Which side chains suit a mixed-charge helical face on a PhoU domain protein?

The target here is a PhoU domain-containing protein from an unclassified Candidatus Omnitrophota bacterium, possibly one domain of a longer chain. The site is a face built mostly from helices, and its difficulty is that it mixes chemistries. A greasy strip of small and branched side chains runs through it, with acids and bases scattered closely around. A binder has to fill the strip while placing each charge near an opposite one. The binder is a 78-residue helical minibinder. Everything below is computed: the binding labels rest on interface scores from predicted structures, not on bench measurements.

Target sequence: MKDKLTTSLRQMSGTVVEMLQLIYQGLMENDAHYLNSALNKERIIDDLEKRVTTTIVGIAKTLDEKERKGFVLLEQTAQNFERMGDEMRSLIERIEIKIAEKLLFSDIGVEQYKEVFNKMHESVNLITKFIAEGNNEFLDAVLKNGEQIRALIERYRLEHLERLTKGICDPRAANMYFDMLDFTGNIARHCTNIARIHKGE

Starting binder sequence: MRREPRDVYRFLRDAARAGVPLEEVAKDAGELKSAILMALFDDDEELVRALIRVYARFPGRERKARRLERLIERYLFR

Structure prediction before any mutation:
Amino acid sequence: MKDKLTTSLRQMSGTVVEMLQLIYQGLMENDAHYLNSALNKERIIDDLEKRVTTTIVGIAKTLDEKERKGFVLLEQTAQNFERMGDEMRSLIERIEIKIAEKLLFSDIGVEQYKEVFNKMHESVNLITKFIAEGNNEFLDAVLKNGEQIRALIERYRLEHLERLTKGICDPRAANMYFDMLDFTGNIARHCTNIARIHKGE
Amino acid sequence: MRREPRDVYRFLRDAARAGVPLEEVAKDAGELKSAILMALFDDDEELVRALIRVYARFPGRERKARRLERLIERYLFR
């Protein structure tokens, strides 16, 4: 039974990686086709999370206390992947608006966002490796990377705000940029959550 | 910050038994879902139902809450 749930978690992580690749392509190429493709994959994450819950409920009365702790851990992991899916949906919606309305970020803003996105993608890749290989060194790397992402987002929010006060940016594009930083940071935070719950064992 | 799932569950259970409205103290949908599963493990049907009602109020969770309720009722009666 745990092997079935671990397979589901592996599939969820792989789907998140595929979605991130499509989201990045859609953003870089200003092409909503990639974003629509990513959005269609979000249902796979929802279905897999539902399967994890259904399995646990179906065997709940057969579990002893040690087994219950292990299954709660797997369920919490699945929930964090599902929350990443929710964040990616929100991120996709913002990028679709950006494309449709031809909102432009400064060159510096684009490069700063790319850096944050790519570091978040690295956290997802490290979680994927942990699920496949079980090495706690991947979890330590996620925690370290998560702190770096948090610090970058805090700095880049302030630098974006400074550009706004100088009258350089369209206020509507400004809110878009803040939202994109927030959703991207939330995806990274869910990776950090997974790392924390597995290290707490 | 992160709290242990069992600590959150015990807090919510104790709050419910003390008559505290759970919607006032339950702050995270993920913690609620884990608490629902733990209440199910403890065979605490009343707490399961109370927690599901609060879970359903979180954004994007109403449909998931209804499906979870149906699944648990099937388990309890079959």

In the starting model, the binder's helix 2 and helix 4 do most of the work. Leu37, Leu40 and Phe41 on helix 2, with Leu71, Ile72 and Tyr75 on helix 4, cover the target's Ile56, Val57, Ala60 and neighbors. Around them, binder Lys33 pairs with target Glu49 and Glu75, Arg61 with Glu82 and Asp86, and Lys64 with Asp46, Glu49 and Glu82. Binder Arg67 sits near target Lys50, a like charge. This is the first working design, and each design below is compared with the working design of its moment.

The first design carries A29E, K33Y and R67I, two swaps on helix 2 and one on helix 4. A29E, K33Y and R67I on the binder: predicted binding down vs. the working design. Glu29 gains a salt bridge to target Arg83, and Tyr33 keeps a hydrogen bond to Glu75. But Lys33's salt bridges to Glu49 and Glu75 are gone, and Ile67 has only slight contact with Lys50. A likely reason is that neutral tyrosine can't replace a positive charge between two acids, though the three swaps can't be separated.

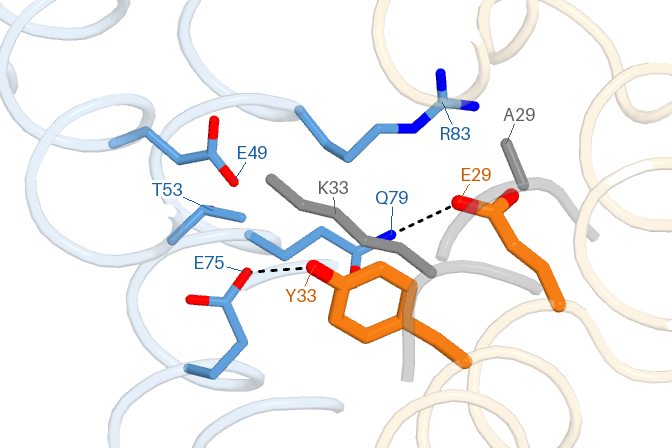
Close-up of K33Y and A29E with target residues Glu49, Thr53, Glu75, Gln79 and Arg83; the old side chain is gray, the new one orange and the target blue. In every panel, a dashed line is a polar contact in that particular model; a bond that most other predictions lack is treated as absent in the text.

Next is R2Q alone, in the loop at the binder's N-terminus. The predicted binding call for R2Q against the target is no change. Arg2 lies against target Arg196 and Ile197, while Gln2 makes only light contact with Gln76, Asn193 and Ile197. Binder Ser34 also loses its hydrogen bond to Gln76. The arginine contacts probably contribute little here, since losing them costs nothing visible.

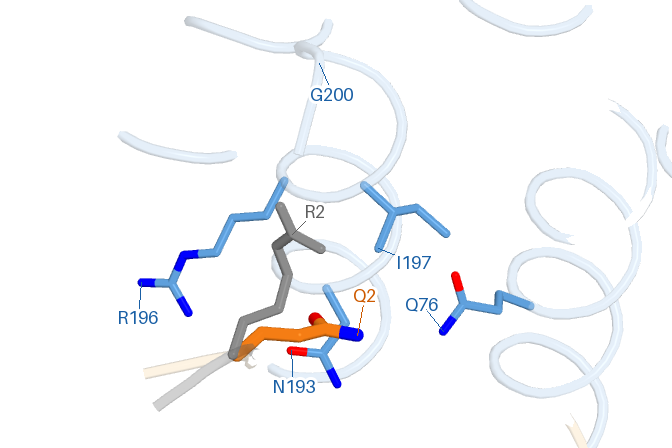
Close-up of R2Q with target residues Gln76, Asn193, Arg196, Ile197 and Gly200.

R2A trims the same loop residue further. R2A predicted binding outlook: likely neutral. Ala2 keeps just a faint contact with target Arg196 and loses Ile197, while binder Leu71 picks up Thr53. Even a very small side chain seems tolerated, which fits a position at the edge of the interface.

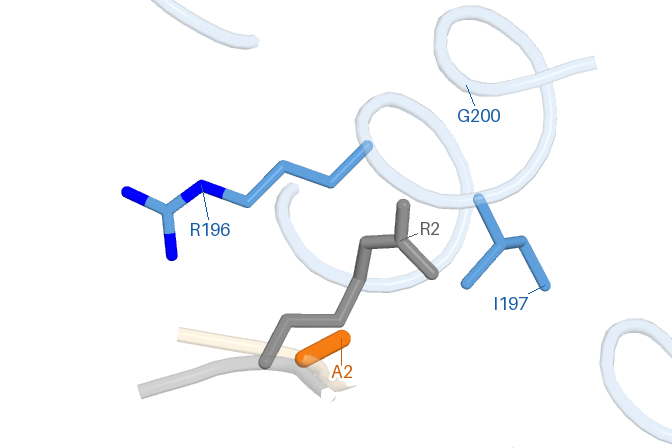
Close-up of R2A with target residues Arg196, Ile197 and Gly200.

The next design pairs S34D with F41Y, both on helix 2. With S34D and F41Y in place, the binder is predicted to underperform the working design by a wide margin. Before the swaps, Ser34 hydrogen-bonds to target Gln76, and Phe41 sits among Ile56, Ala60, Leu63, Arg68 and Val72. The new model is too uncertain to read contacts from. One plausible factor is that tyrosine brings a polar hydroxyl into a largely greasy pocket, but the new aspartate could matter as much.

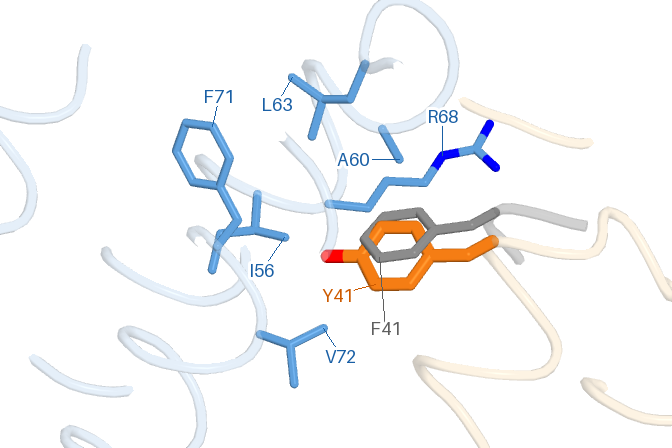
Close-up of F41Y with target residues Ile56, Ala60, Leu63, Arg68, Phe71 and Val72.

R67E and E73D come together on helix 4. R67E and E73D on the binder: predicted binding up vs. the working design. Arg67 is a like charge beside target Lys50; Glu67 forms a salt bridge with that lysine. Residue 73 has no steady target contact before or after. Turning a repulsion into an attraction is the likely reason, although E73D isn't tested apart. Both swaps carry forward.

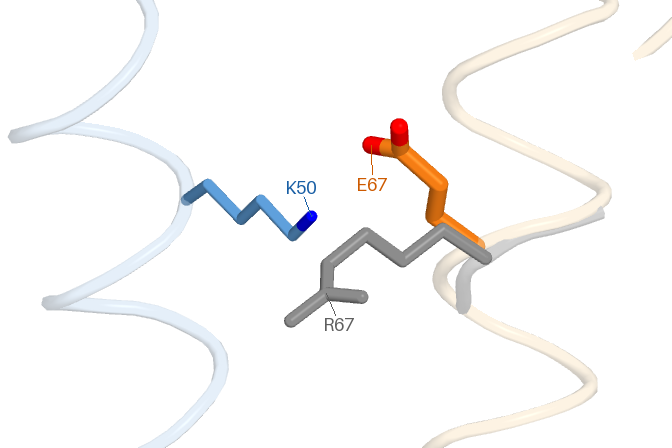
Close-up of R67E with target residue Lys50.

E67M then revisits that position by itself. The predicted binding call for E67M against the target is a loss. Met67 still lies against target Lys50, but the salt bridge is gone. Elsewhere, Lys64 loses its pairing with Glu49, and Leu71 loses Thr53 and Val57. Since this is a single swap, the drop belongs to it, and the likeliest reason is that methionine has no charge to offer the lysine. Glu67 stays.

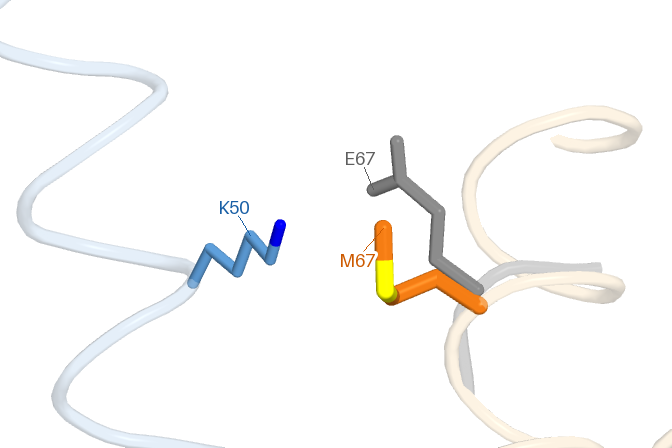
Close-up of E67M with target residue Lys50.

The next design combines L37Q on helix 2 with I72V on helix 4. L37Q and I72V predicted binding outlook: likely negative, and strongly so. In the working design, Leu37 rests on target Ile56 and Glu75, and Ile72 touches Val57 lightly. No reliable pose comes out for the new pair, so there are no new contacts to compare. Glutamine is polar where leucine meets a greasy surface, which may be the larger problem, but the pair doesn't prove it.

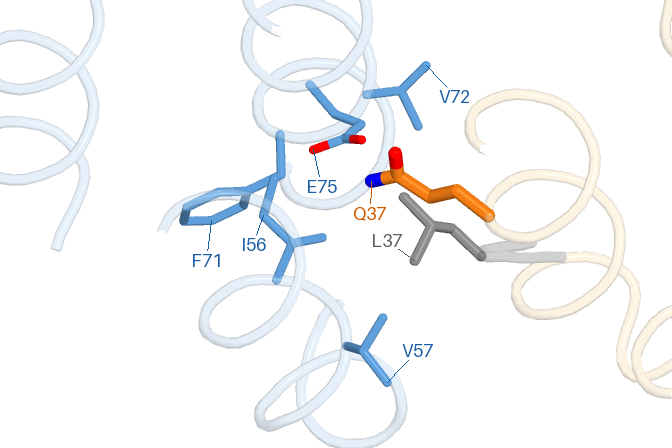
Close-up of L37Q with target residues Ile56, Val57, Phe71, Val72 and Glu75.

P5A is a lone swap on helix 1. With P5A in place, the binder is predicted to match the working design. Pro5 sits against target Val72; Ala5 makes only weak contact with Val72 and Gln76, and binder Tyr75 loses Gly58. The smaller side chain gives up some surface, but apparently not enough to matter.

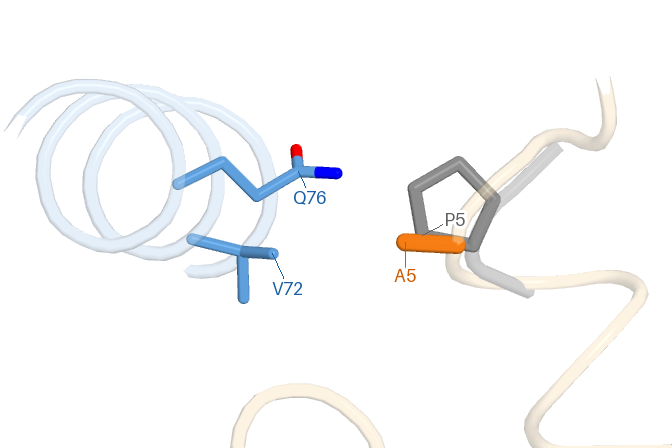
Close-up of P5A with target residues Val72 and Gln76.

Now three swaps at once: R2T in the loop, G30H on helix 2 and L71T on helix 4. R2T, G30H and L71T on the binder: predicted binding down vs. the working design. His30 keeps the backbone hydrogen bond to target Gln79 and adds contacts with Gln79 and Arg83. Thr71 keeps Thr54 and Val57 but loses Thr53. Meanwhile Arg61 loses its salt bridge to Asp86, and Lys64 loses Glu49. Those lost charge pairs may outweigh what the histidine adds, but no single swap can be blamed.

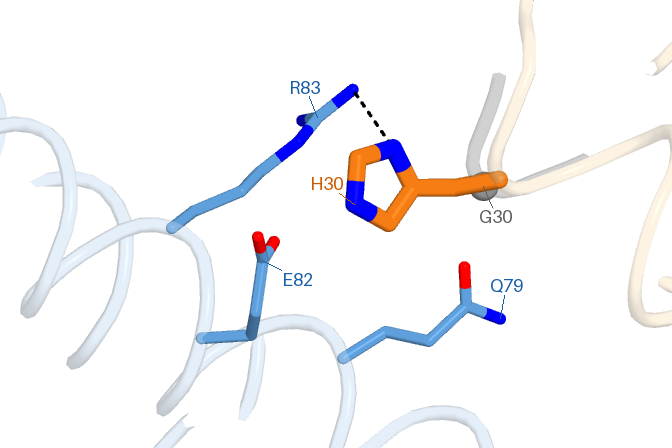
Close-up of G30H with target residues Gln79, Glu82 and Arg83.

L40I on helix 2, A50E on helix 3 and Y75H on helix 4 come next. The predicted binding call for L40I, A50E and Y75H against the target is no change. Ile40 touches target Val57 and Ala60 more lightly than Leu40 does, residue 50 has no steady target contact either way, and His75 drops Tyr75's contacts with Val57 and Gly58. Binder Leu76 does gain Val57, which may offset part of the loss on this greasy patch.

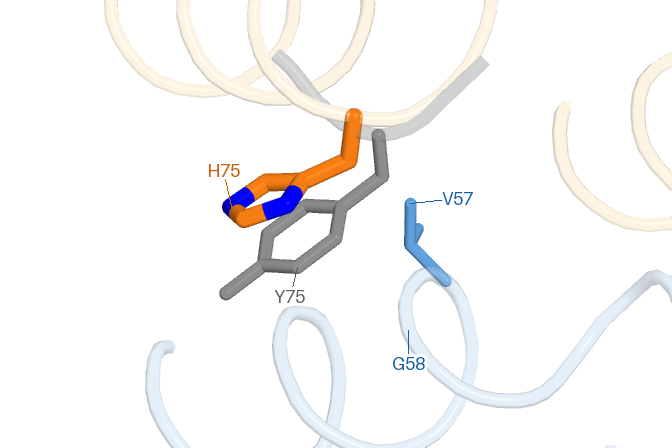
Close-up of Y75H with target residues Val57 and Gly58.

M38Y is a single swap on helix 2. M38Y predicted binding outlook: likely positive. Both Met38 and Tyr38 lie against target Val72, and no other contact changes, so the contact list doesn't explain the gain. A larger aromatic ring may simply cover more of that spot. Tyr38 joins the working design.

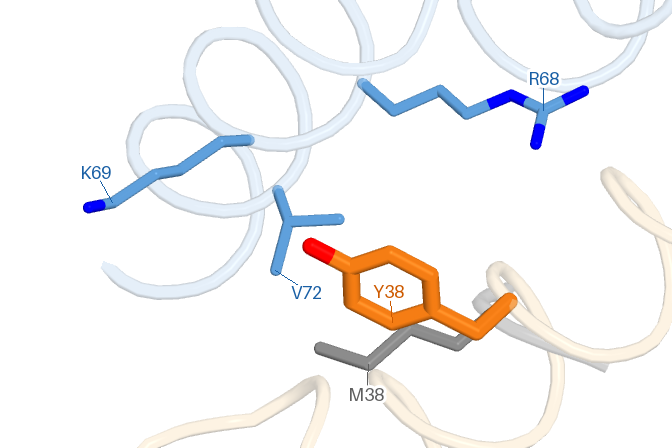
Close-up of M38Y with target residues Arg68, Lys69 and Val72.

The next design pairs R6A on helix 1 with Y75H on helix 4. With R6A and Y75H in place, the binder is predicted to match the working design. Arg6 gives up a salt bridge with target Glu65, and His75 retains only a trace of contact with Val57. Losing both without a visible penalty suggests that neither contact carries much weight in the model.

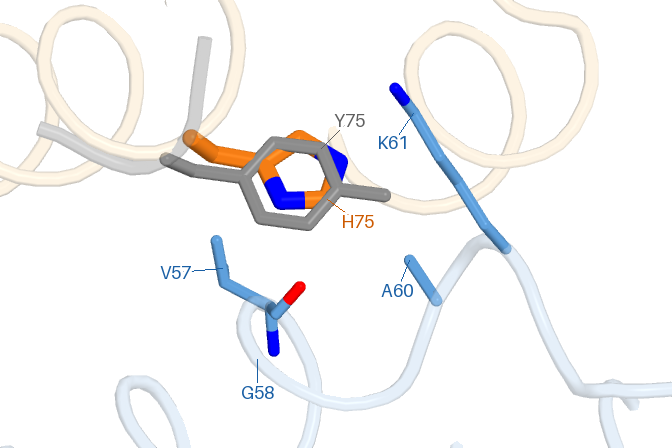
Close-up of Y75H with target residues Val57, Gly58, Ala60 and Lys61.

D43E and R78F, both in loops, come with K64Y on helix 4. D43E, K64Y and R78F on the binder: predicted binding down vs. the working design. Lys64 has salt bridges to target Asp46, Glu49 and Glu82. Tyr64 turns instead to Lys50, Thr53 and Thr54, with new hydrogen bonds, and Lys33 loses its salt bridge to Glu75. Neither loop residue has a steady target contact after its swap. The likely cost is a positive charge missing from an acidic cluster.

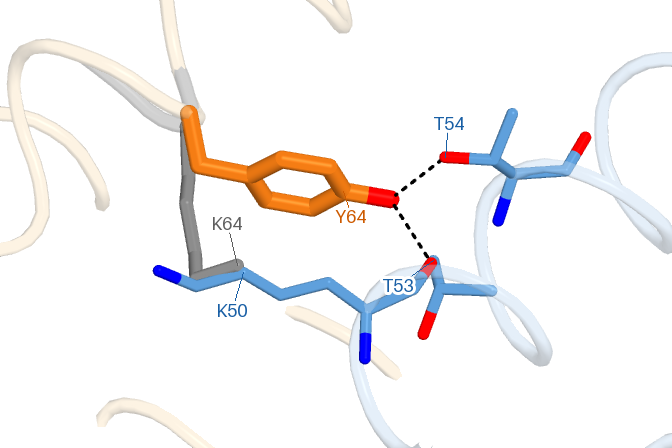
Close-up of K64Y, with the old binder laid onto the new pose, and target residues Lys50, Thr53 and Thr54.

R61Q and L68F both sit on helix 4. The predicted binding call for R61Q and L68F against the target is a loss. Arg61 has salt bridges to target Glu82 and Asp86; Gln61 has no steady contact at all. Phe68 does settle against Thr53, where Leu68 has only a light touch. Glutamine's lack of charge is the likelier fault, though the phenylalanine isn't cleared.

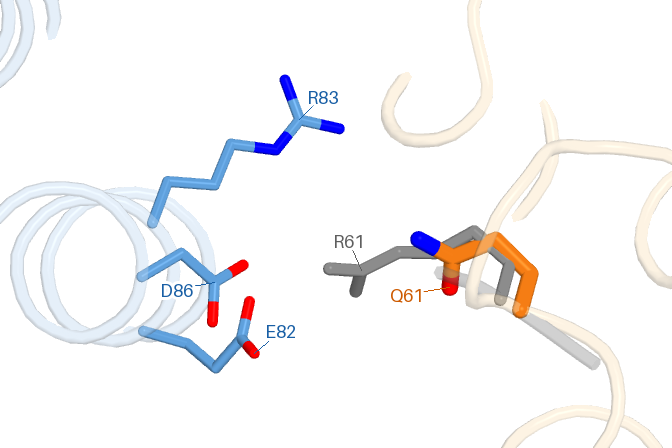
Close-up of R61Q with target residues Glu82, Arg83 and Asp86.

R2N in the loop is then paired with K64R on helix 4. R2N and K64R predicted binding outlook: likely neutral. Asn2 keeps contact with target Glu201 but drops Gln76 and Ile197. Arg64 holds the salt bridges to Asp46 and Glu82 and loses the one to Glu49. Arginine keeps the positive charge, which probably explains why so little changes.

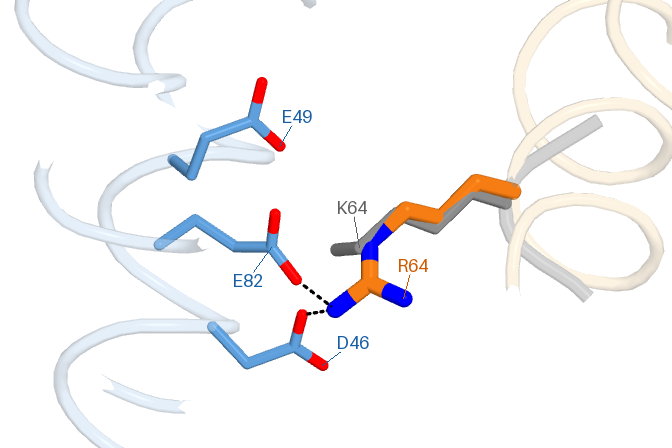
Close-up of K64R with target residues Asp46, Glu49 and Glu82.

L71T and I72W are neighbors on helix 4. With L71T and I72W in place, the binder is predicted to underperform the working design. Thr71 again keeps target Thr54 and Val57 but loses Thr53, Trp72 meets Val57 only weakly, and binder Leu40 loses Ala60. Threonine offers less greasy surface and tryptophan may be too bulky, but the pair can't say which matters more.

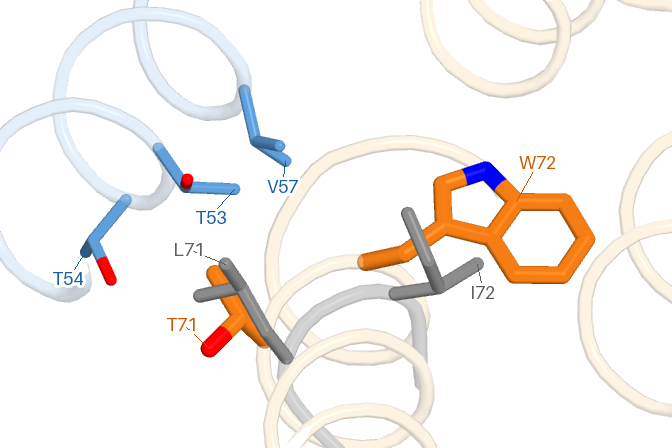
Close-up of L71T and I72W with target residues Thr53, Thr54 and Val57.

S34A and D42S on helix 2 come with L71I on helix 4. S34A, D42S and L71I on the binder: predicted binding up vs. the working design. Ala34 sits against target Gln76, Ser42 gives up a salt bridge with Arg68, and Ile71 keeps all of Leu71's contacts with Thr53, Thr54 and Val57. Leu37 also gains Val72. Isoleucine stays greasy, which suits that spot, but the contacts don't show which swap drives the gain. All three carry forward.

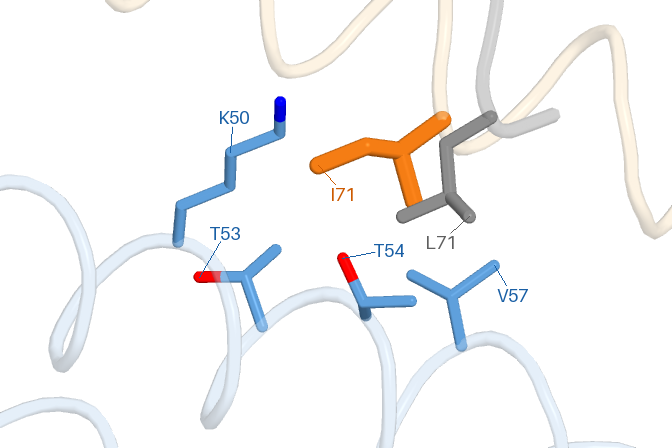
Close-up of L71I with target residues Lys50, Thr53, Thr54 and Val57.

Finally, P5V on helix 1 joins R61V on helix 4. The predicted binding call for P5V and R61V against the target is a loss, and a large one. Val5 touches target Val72 and Gln76 only lightly. Val61 has no steady contact, so the salt bridges to Glu82 and Asp86 disappear. Losing that charge is the probable main cost, though P5V may contribute.

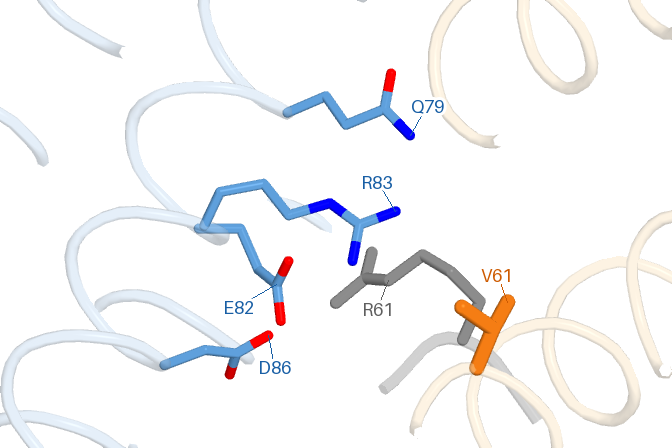
Close-up of R61V with target residues Gln79, Glu82, Arg83 and Asp86.

The best design overall is therefore the one carrying S34A, M38Y, D42S, R67E, L71I and E73D. It is predicted to bind far better than the starting design, with a confidently modelled interface.

Final binder sequence: MRREPRDVYRFLRDAARAGVPLEEVAKDAGELKAAILYALFSDDEELVRALIRVYARFPGRERKARELERIIDRYLFR

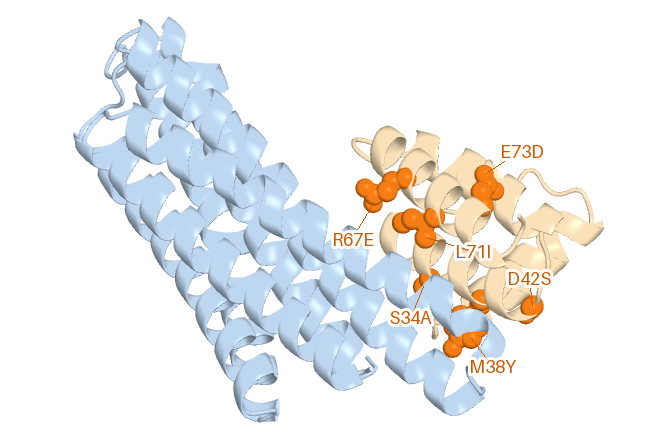
The whole final complex, with the target in pale blue, the binder in pale orange and the side chains that differ from the start as orange spheres.

So what does this target want from a binder? The predictions favor a greasy core ringed by well-matched charges. For the core, keep Leu37 and Phe41 on helix 2 facing target Ile56 and Val72, and a greasy residue at 71 facing Thr53, Thr54 and Val57. Polar replacements at all three appear only in losing designs, though always alongside other swaps. Position 38 favors tyrosine over methionine, and that result comes from a single swap.

For the charges, position 67 is the clearest case: it wants an acid facing target Lys50, since methionine alone loses ground there. Position 61 appears to need its arginine for Glu82 and Asp86, as both neutral versions do worse in paired designs. Position 64 wants a positive charge near Asp46, Glu49 and Glu82; arginine seems acceptable and tyrosine doesn't, again with other swaps present. Lys33, between Glu49 and Glu75, is probably worth keeping for the same reason.

The edges are more forgiving. Position 2 tolerates glutamine or alanine, position 5 tolerates alanine, and histidine at 75 shows no visible cost in two combined designs. What to avoid, on these predictions, is a neutral side chain where a salt bridge already stands, or a polar one in the greasy core.